# Reshaping a nanobody against an archaeal LEA type 2 family protein

The starting design was a nanobody (VHH) modelled against a strand, a loop and neighbouring helices of its target, an archaeal LEA type 2 family protein. All structures and outcomes here were predicted rather than measured, and real binding may differ.

Target sequence: MITGFSILNVEGKIDSSDALARQRFPRLNINIDKVSTAGAKLDVEYTFEADYHDGETKDSKRIGHIKLNGVVEVTESKDETTKVLEKWNKDHVLPINLAEEIINGLNFRCSATGTLVAYSLGLIPPLVISTTKIQEGPQNK

Starting nanobody: QVQLVESGGALVQPGGSLRLSCAASGFRVRDEYMRWYRQAPGKEREWVAGMQGPHGLKSYEDSVKGRFTISRDDARNTVYLQMNSLKPEDTAVYYCNVLIDRNYWGQGTQVTVSS

Predicted complex (target, then binder):
């Protein structure tokens, strides 16, 4: 289970101040940088990023970014932490339930810190914004 | 049947950029673990980047971190690799991969970075 979240580095930058009025909602990404163990603990190093552009195409001008780095601490049995690390080293994937907990926790915590940075720079808060879509047919899965 | 078709490989100068595409069929990219690998001449195939399907969690090999970005378009069932700040050591055949019941591979697309 997750026993700690930390933010160790906070970065925000404006690349183009003249484009701020045209900014779109940011593209949000969470990257896993490294997984390591110490006994019954896993340290999952991460990067949370928000990238701001003046449009949604590949030709859009970059306005700025927010970048947060840190560590998620996971406490499990030694056997379980060993299994997670072995899967990570082999396939570069975390167990689905653990990945879900990490993403949800980071979105919650990093969006809070990211909002303070965004406010300071005149950027839209880096929040996941969901919209409801009504569909008439079954989704193809 | 599972099929993966890579495209977008080219000759570029150092510092340049390329975007690789992997068109997938027989499964949905949003549900599966999609990866990019590369193989330089005389070397073993190495993992470059991955994107864990349902959650979209991304990871990168250390030498490409900050320069390459994996992404996907669920509507087009396509995975991308945006490669920026390319270096001669990035020269390789790039392969798209999916891990379902086993590993499936595309044919590869050649990326060459030289002056």
């Amino acid at each position: 289970m997750i026993t700690g979240f930390s933010i160790l580095n906070v970065e925000g930058k404006i690349d183009s101040s003249d484009a701020l009025a045209r900014q779109r909602f940011p593209r949000l990404n969470i990257n896993i940088d490294k997984v390591s163990t110490a006994g019954a603990k896993l340290d999952v190093e991460y990067t949370f990023e928000a990238d701001y552009h003046d449009g949604e195409t590949k030709d859009s001008k970059r306005i700025g970014h927010i970048k947060l780095n840190g560590v998620v601490e996971v406490t499990e049995s030694k056997d379980e932490t060993t299994k997670v690390l072995e899967k990570w080293n082999k396939d570069h994937v975390l167990p689905i339930n653990l990945a879900e907990e990490i993403i949800n926790g980071l979105n919650f915590r990093c969006s809070a810190t990211g909002t303070l940075v965004a406010y300071s720079l005149g950027l839209i808060p880096p929040l996941v914004i969901s919209t409801t879509k009504i569909q008439e047919g079954p989704q193809n899965k | 049947q599972v099929q993966l078709v890579e495209s977008g490989g080219a000759l570029v100068q150092p510092g340049g950029s390329l975007r690789l595409s992997c068109a997938a069929s027989g499964f949905r990219v949003r549900d599966e673990y999609m990866r990019w690998y590369r193989q330089a001449p005389g070397k073993e195939r190495e993992w470059v980047a991955g994107m864990q399907g349902p959650h979209g969690l991304k990871s990168y090999e250390d030498s490409v971190k900050g320069r390459f970005t994996i992404s996907r378009d669920d509507a087009r069932n396509t995975v991308y690799l945006q490669m920026n700040s390319l270096k001669p050591e990035d020269t390789a055949v790039y392969y798209c991969n999916v891990l379902i019941d086993r590993n499936y591979w595309g044919q590869g697309t050649q990326v060459t970075v030289s002056s």

Numbering is sequential along each chain, without an antibody scheme. The nanobody's second binding loop, CDR2, lay along target strand Asn29–Asp33, paired with it through the backbone of binder Lys58, and also reached target Trp88, Ala99 and Ile103. CDR1 met target Asp91–Val93, while CDR3 and the framework added further contacts.

Each variant was made from the incumbent, the best design so far, and compared with it. Only improvements were carried forward.

## 1. Arg28Tyr

This CDR1 mutation was predicted to be harmless but brought no gain. Neither side chain held a lasting contact with the target, which probably explains the indifference.

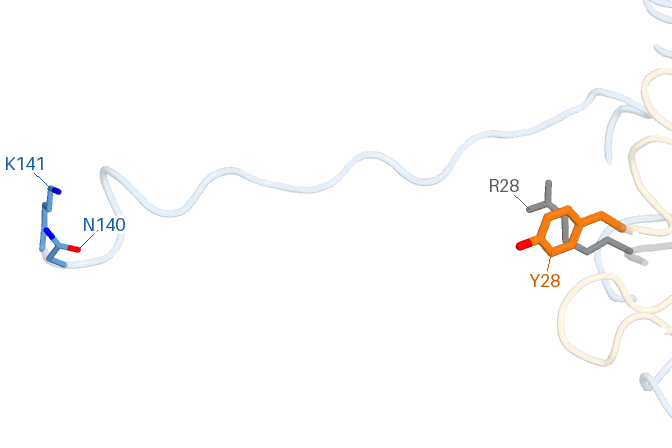
Arg28Tyr with target Asn140 and Lys141, showing the old side chain in gray, the new in orange and target residues in blue. Here and below, any dashes link polar atoms that lie close in one sampled model; a bond that most other predictions lack is treated as absent in the text.

## 2. Arg35Lys

Arg35Lys, also in CDR1, was predicted to be damaging. Arginine had formed a salt bridge with target Asp91 and hydrogen-bonded to its backbone, whereas the variant could not be placed reliably. Lysine keeps the charge, so arginine's reach and branched hydrogen-bonding tip may have mattered.

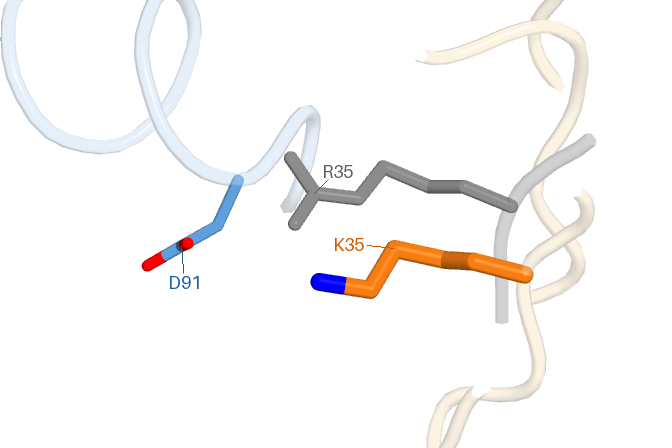
Arg35Lys with target Asp91.

## 3. Arg35Tyr

Tyrosine at the same position was predicted to be very harmful. The binding arrangement became uncertain, plausibly because a rigid, neutral ring could not replace the salt bridge to target Asp91.

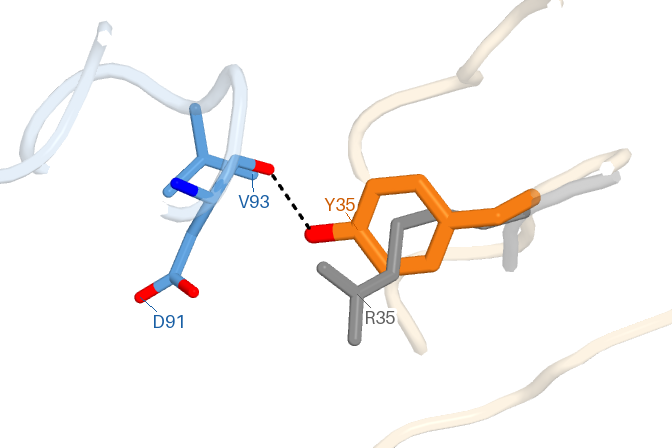
Arg35Tyr with target Asp91 and Val93.

## 4. Arg28Ser and Gln52Trp

This variant was predicted to bind much more weakly, and its placement was doubtful. Binder Arg28 had lacked a steady partner, while Gln52 in CDR2 had touched target Val93 and hydrogen-bonded to the target Leu94 backbone. Crowding by tryptophan was a reasonable suspect, though neither mutation was tested alone.

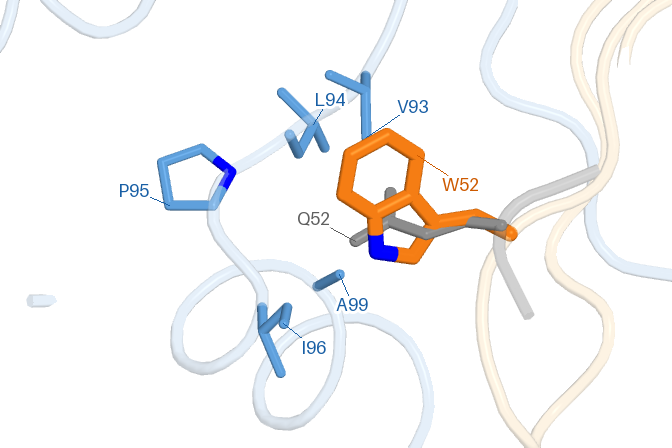
Gln52Trp, laid onto the earlier pose, with target Val93, Leu94 and Ile96.

## 5. Arg30Ile

Arg30Ile was predicted to be tolerated, and the incumbent stayed. This CDR1 position made no persistent target contact, whether charged or hydrophobic.

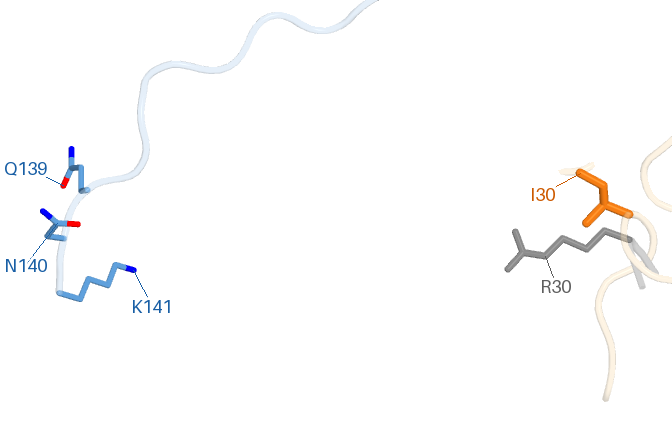
Arg30Ile with target Gln139, Asn140 and Lys141.

## 6. His55Ser and Lys58Leu

Together these CDR2 mutations were predicted to be harmful. Histidine had rested against target Ala99 and Ile103, and lysine had hydrogen-bonded to target Asn29. Serine offers less surface and leucine has no polar tip, but with two changes and no dependable pose, the cause remained open.

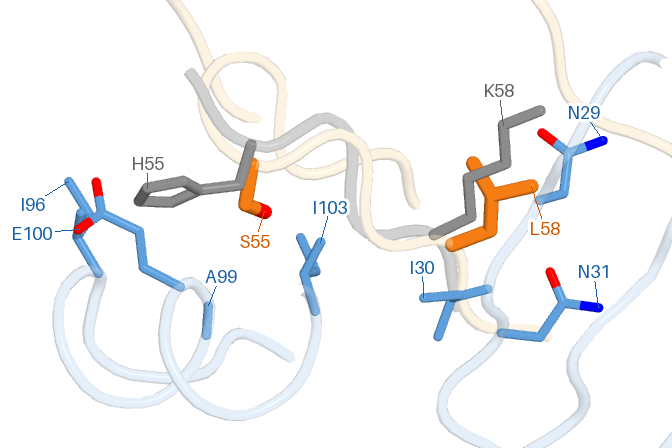
His55Ser and Lys58Leu with target Asn29, Ala99 and Ile103.

## 7. Gln52Glu

Gln52Glu was predicted to be severely damaging and left the complex poorly defined. Glutamate resembles glutamine in shape but lacks its hydrogen-bond donor. A negative charge beside target Val93 and the Leu94 backbone may also have been costly to shield from water.

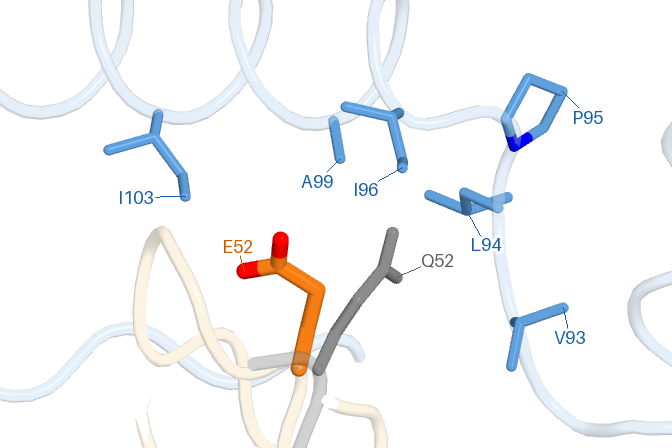
Gln52Glu with target Val93, Leu94 and Ala99.

## 8. Leu57Tyr

With Leu57Tyr in CDR2, the nanobody was predicted to bind much more tightly and became the incumbent. Leucine had lain against target Ile30, Ile32 and Ile103. Tyrosine contacted target Ile32, Ala99 and Ile103 and added a hydrogen bond to the target Leu94 backbone.

A ring tipped with a hydroxyl apparently suited this hydrophobic patch with a backbone partner at its edge. The gain came even though binder Gln52 lost its contacts and binder Tyr33 lost its hydrogen bond to target Asp91.

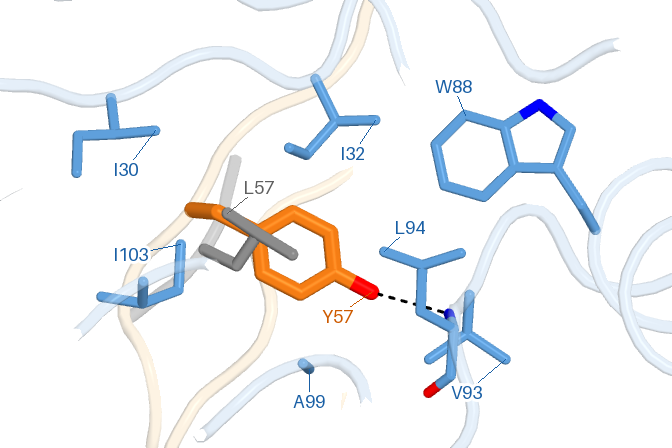
Leu57Tyr with target Ile30, Ile32, Leu94, Ala99 and Ile103.

## 9. Pro54Asp and Gly56Ser

This CDR2 pair was predicted to be damaging. Binder position 54 still had no stable partner, and position 56 went from grazing target Ile30 to grazing Ile103 as well. The contacts did not explain the loss, although replacing proline and glycine can change a loop's preferred shape.

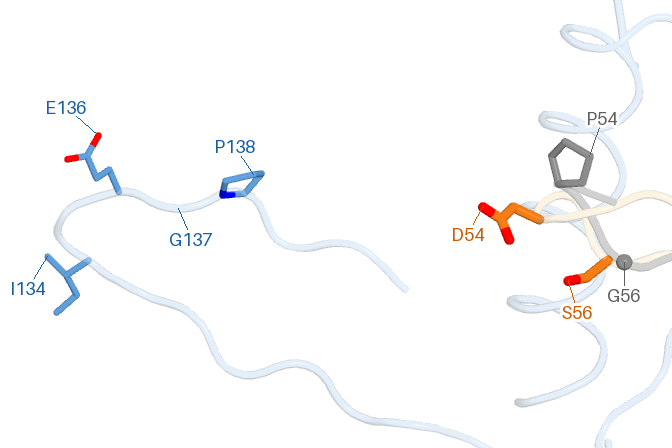
Pro54Asp and Gly56Ser with target Ile134, Glu136, Gly137 and Pro138.

## 10. His55Leu

His55Leu was predicted to be advantageous and joined Tyr57 in the incumbent. Histidine had by then been touching target Ala99 and Glu100; leucine kept both and reached target Ile96 and Ile103. Its branched, nonpolar side chain probably fitted this largely hydrophobic helix face better.

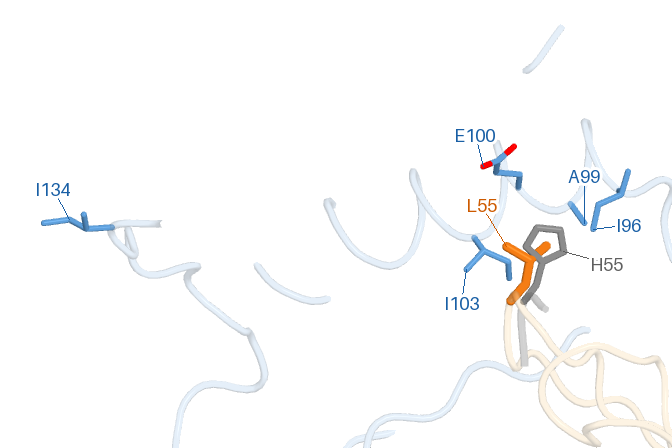
His55Leu with target Ile96, Ala99, Glu100 and Ile103.

## 11. Ser59Gly

Ser59Gly was predicted to be very harmful. This CDR2 serine had leaned on target Trp88, and without it no trustworthy pose emerged. Glycine removes the side chain and may also have loosened the backbone beside the strand pairing.

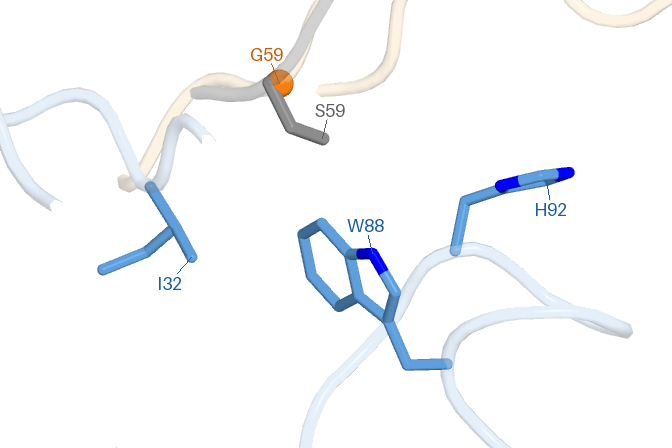
Ser59Gly, laid onto the earlier pose, with target Ile32, Trp88 and His92.

## 12. Lys58Arg and Ser59Gly

Much weaker binding was predicted for this combination, with an uncertain pose. The original residues had contacted target Asn29 and Trp88, respectively. Ser59Gly alone had caused a large loss, so this showed only that arginine did not rescue it.

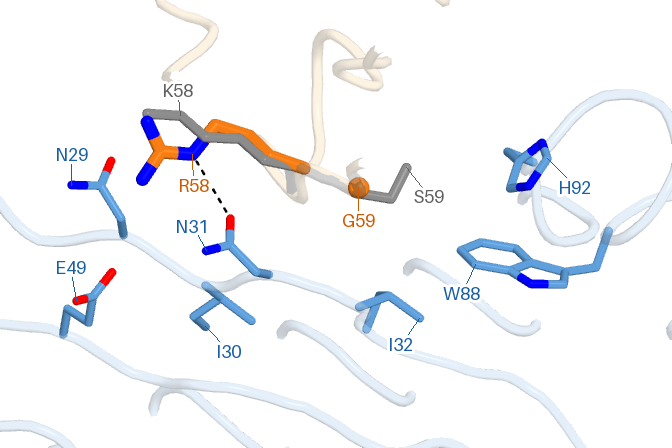
Lys58Arg and Ser59Gly with target Asn29, Ile30, Ile32 and Trp88.

## 13. Leu55Asp and Ser59Thr

These mutations were predicted to be highly damaging. The nanobody adopted a different pose, in which its Asp55 formed a salt bridge with target Arg62 but sat near the like charge of target Asp15. Binder Thr59 kept no steady contact. Aspartate probably suited the hydrophobic helix face poorly, though threonine may have contributed.

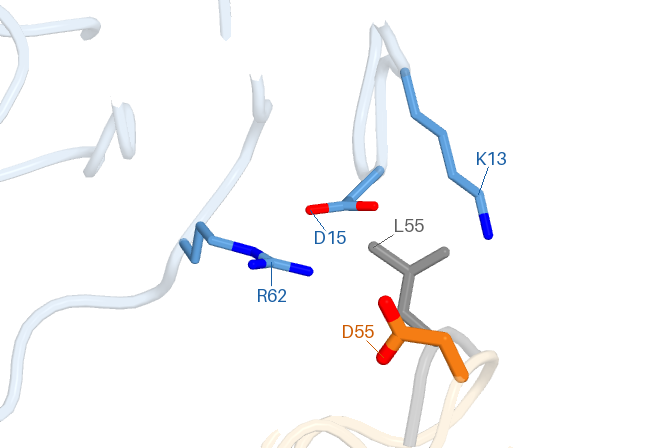
Leu55Asp, with the old binder laid onto the new pose, and target Lys13, Asp15 and Arg62.

## 14. Lys58Phe

The Lys58Phe variant was predicted to bind more weakly. Phenylalanine preserved the backbone pairing with target Ile30 and Ile32 and still touched target Asn29, but no longer hydrogen-bonded to it. Packing also lapsed between binder Leu55 and target Ile103, and between binder Lys65 and target Asp33. Any of these losses could have mattered.

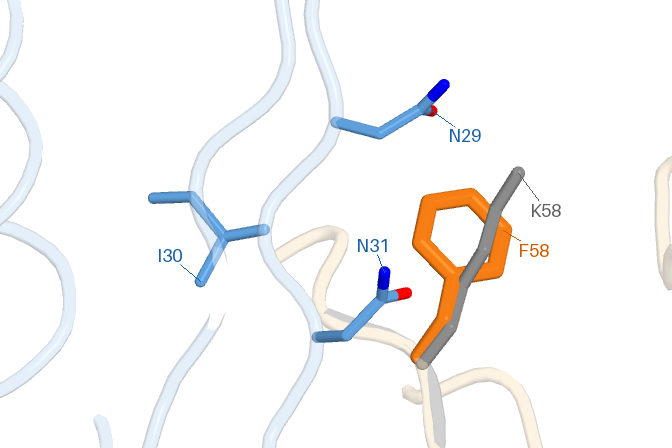
Lys58Phe with target Asn29, Ile30 and Asn31.

## 15. Tyr57Leu

Returning to leucine was predicted to be very harmful. It contacted target Ile30, Ile32, Ala99 and Ile103 but lacked tyrosine's hydrogen bond to target Leu94, and binder Leu55 lost touch with target Ile96. Binder Gln52 recovered its old contacts without making up the difference, suggesting that tyrosine offered more than hydrophobic contact.

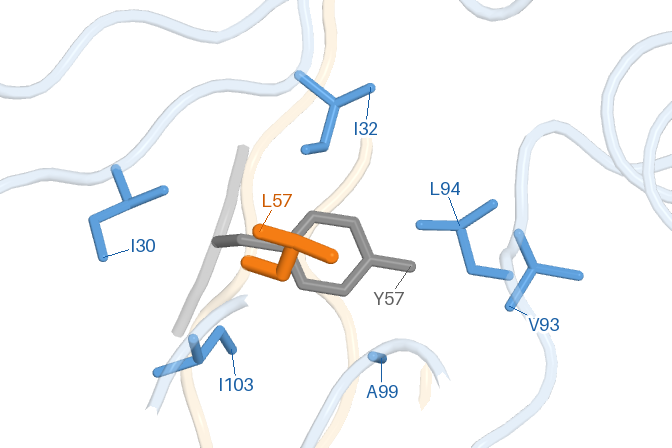
Tyr57Leu with target Ile30, Ile32, Leu94, Ala99 and Ile103.

## 16. Tyr33Pro and Pro54Lys

This pair was predicted to be helpful, and both mutations entered the incumbent. In CDR1, proline kept tyrosine's contact with target Val93 but gave up packing and hydrogen bonding with target His92. Binder Lys54, like the proline it replaced, had no lasting partner. The contacts did not explain the gain, and neither mutation could be credited separately.

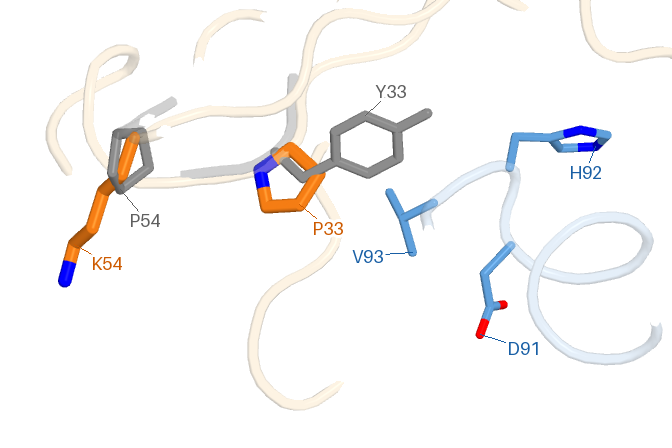
Tyr33Pro and Pro54Lys with target Asp91, His92 and Val93.

## 17. Ser59Gly

On the updated incumbent, Ser59Gly was again predicted to be severely damaging. Serine had still rested against target Trp88, and its removal once more left the placement unreliable.

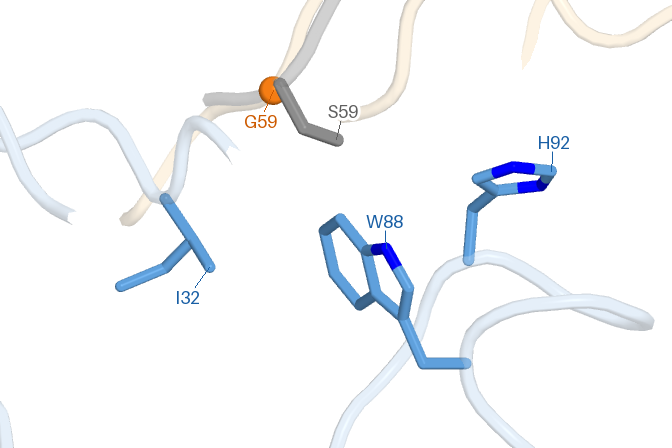
Ser59Gly with target Ile32, Trp88 and His92.

## 18. Arg35His

Arg35His was predicted to weaken binding greatly, and no convincing pose emerged. The incumbent's arginine hydrogen-bonded to the target Asp91 backbone, which the shorter, usually neutral histidine may have been unable to reach.

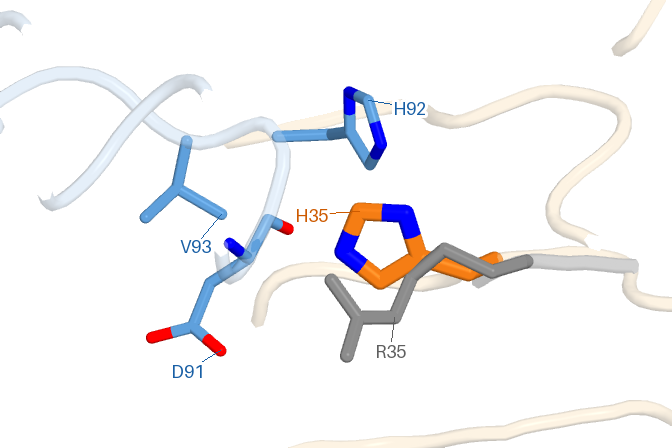
Arg35His with target Asp91, His92 and Val93.

## The resulting design

The best design was variant 16, carrying Tyr33Pro, Pro54Lys, His55Leu and Leu57Tyr. It was predicted to bind much more tightly than the start, with a confidently modelled interface.

Final nanobody: QVQLVESGGALVQPGGSLRLSCAASGFRVRDEPMRWYRQAPGKEREWVAGMQGKLGYKSYEDSVKGRFTISRDDARNTVYLQMNSLKPEDTAVYYCNVLIDRNYWGQGTQVTVSS

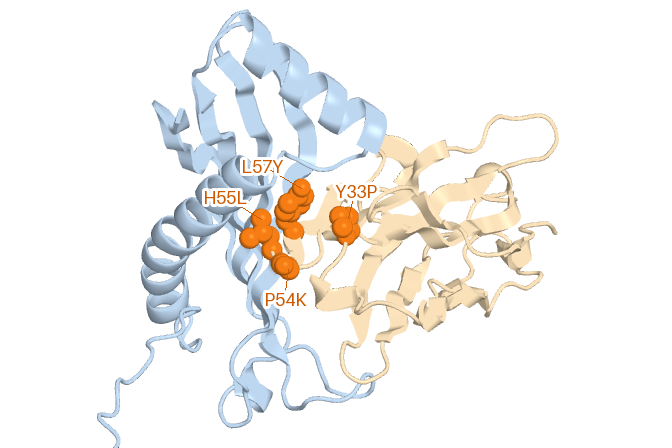
The final complex, with the target pale blue, the binder pale orange and side chains that differ from the start as orange spheres.

## What this target wants from a binder

The predictions favored an interface centred on CDR2. At binder position 57 they preferred tyrosine, which lay among target isoleucines while hydrogen-bonding to the target Leu94 backbone, and at 55 they preferred nonpolar leucine against the target helix. They also favored keeping binder Lys58 along the target strand, Ser59 against target Trp88 and, in CDR1, the long Arg35 at target Asp91. Binder Pro33 and Lys54 were supported only as a pair, while positions 28 and 30 each tolerated a substitution.

The binder changes to avoid were glycine at 59, leucine at 57, phenylalanine at 58, glutamate at 52, and lysine, tyrosine or histidine at 35. Tryptophan at 52, serine or aspartate at 55, and Asp54 with Ser56 were also disfavored, although that evidence came only from double mutations.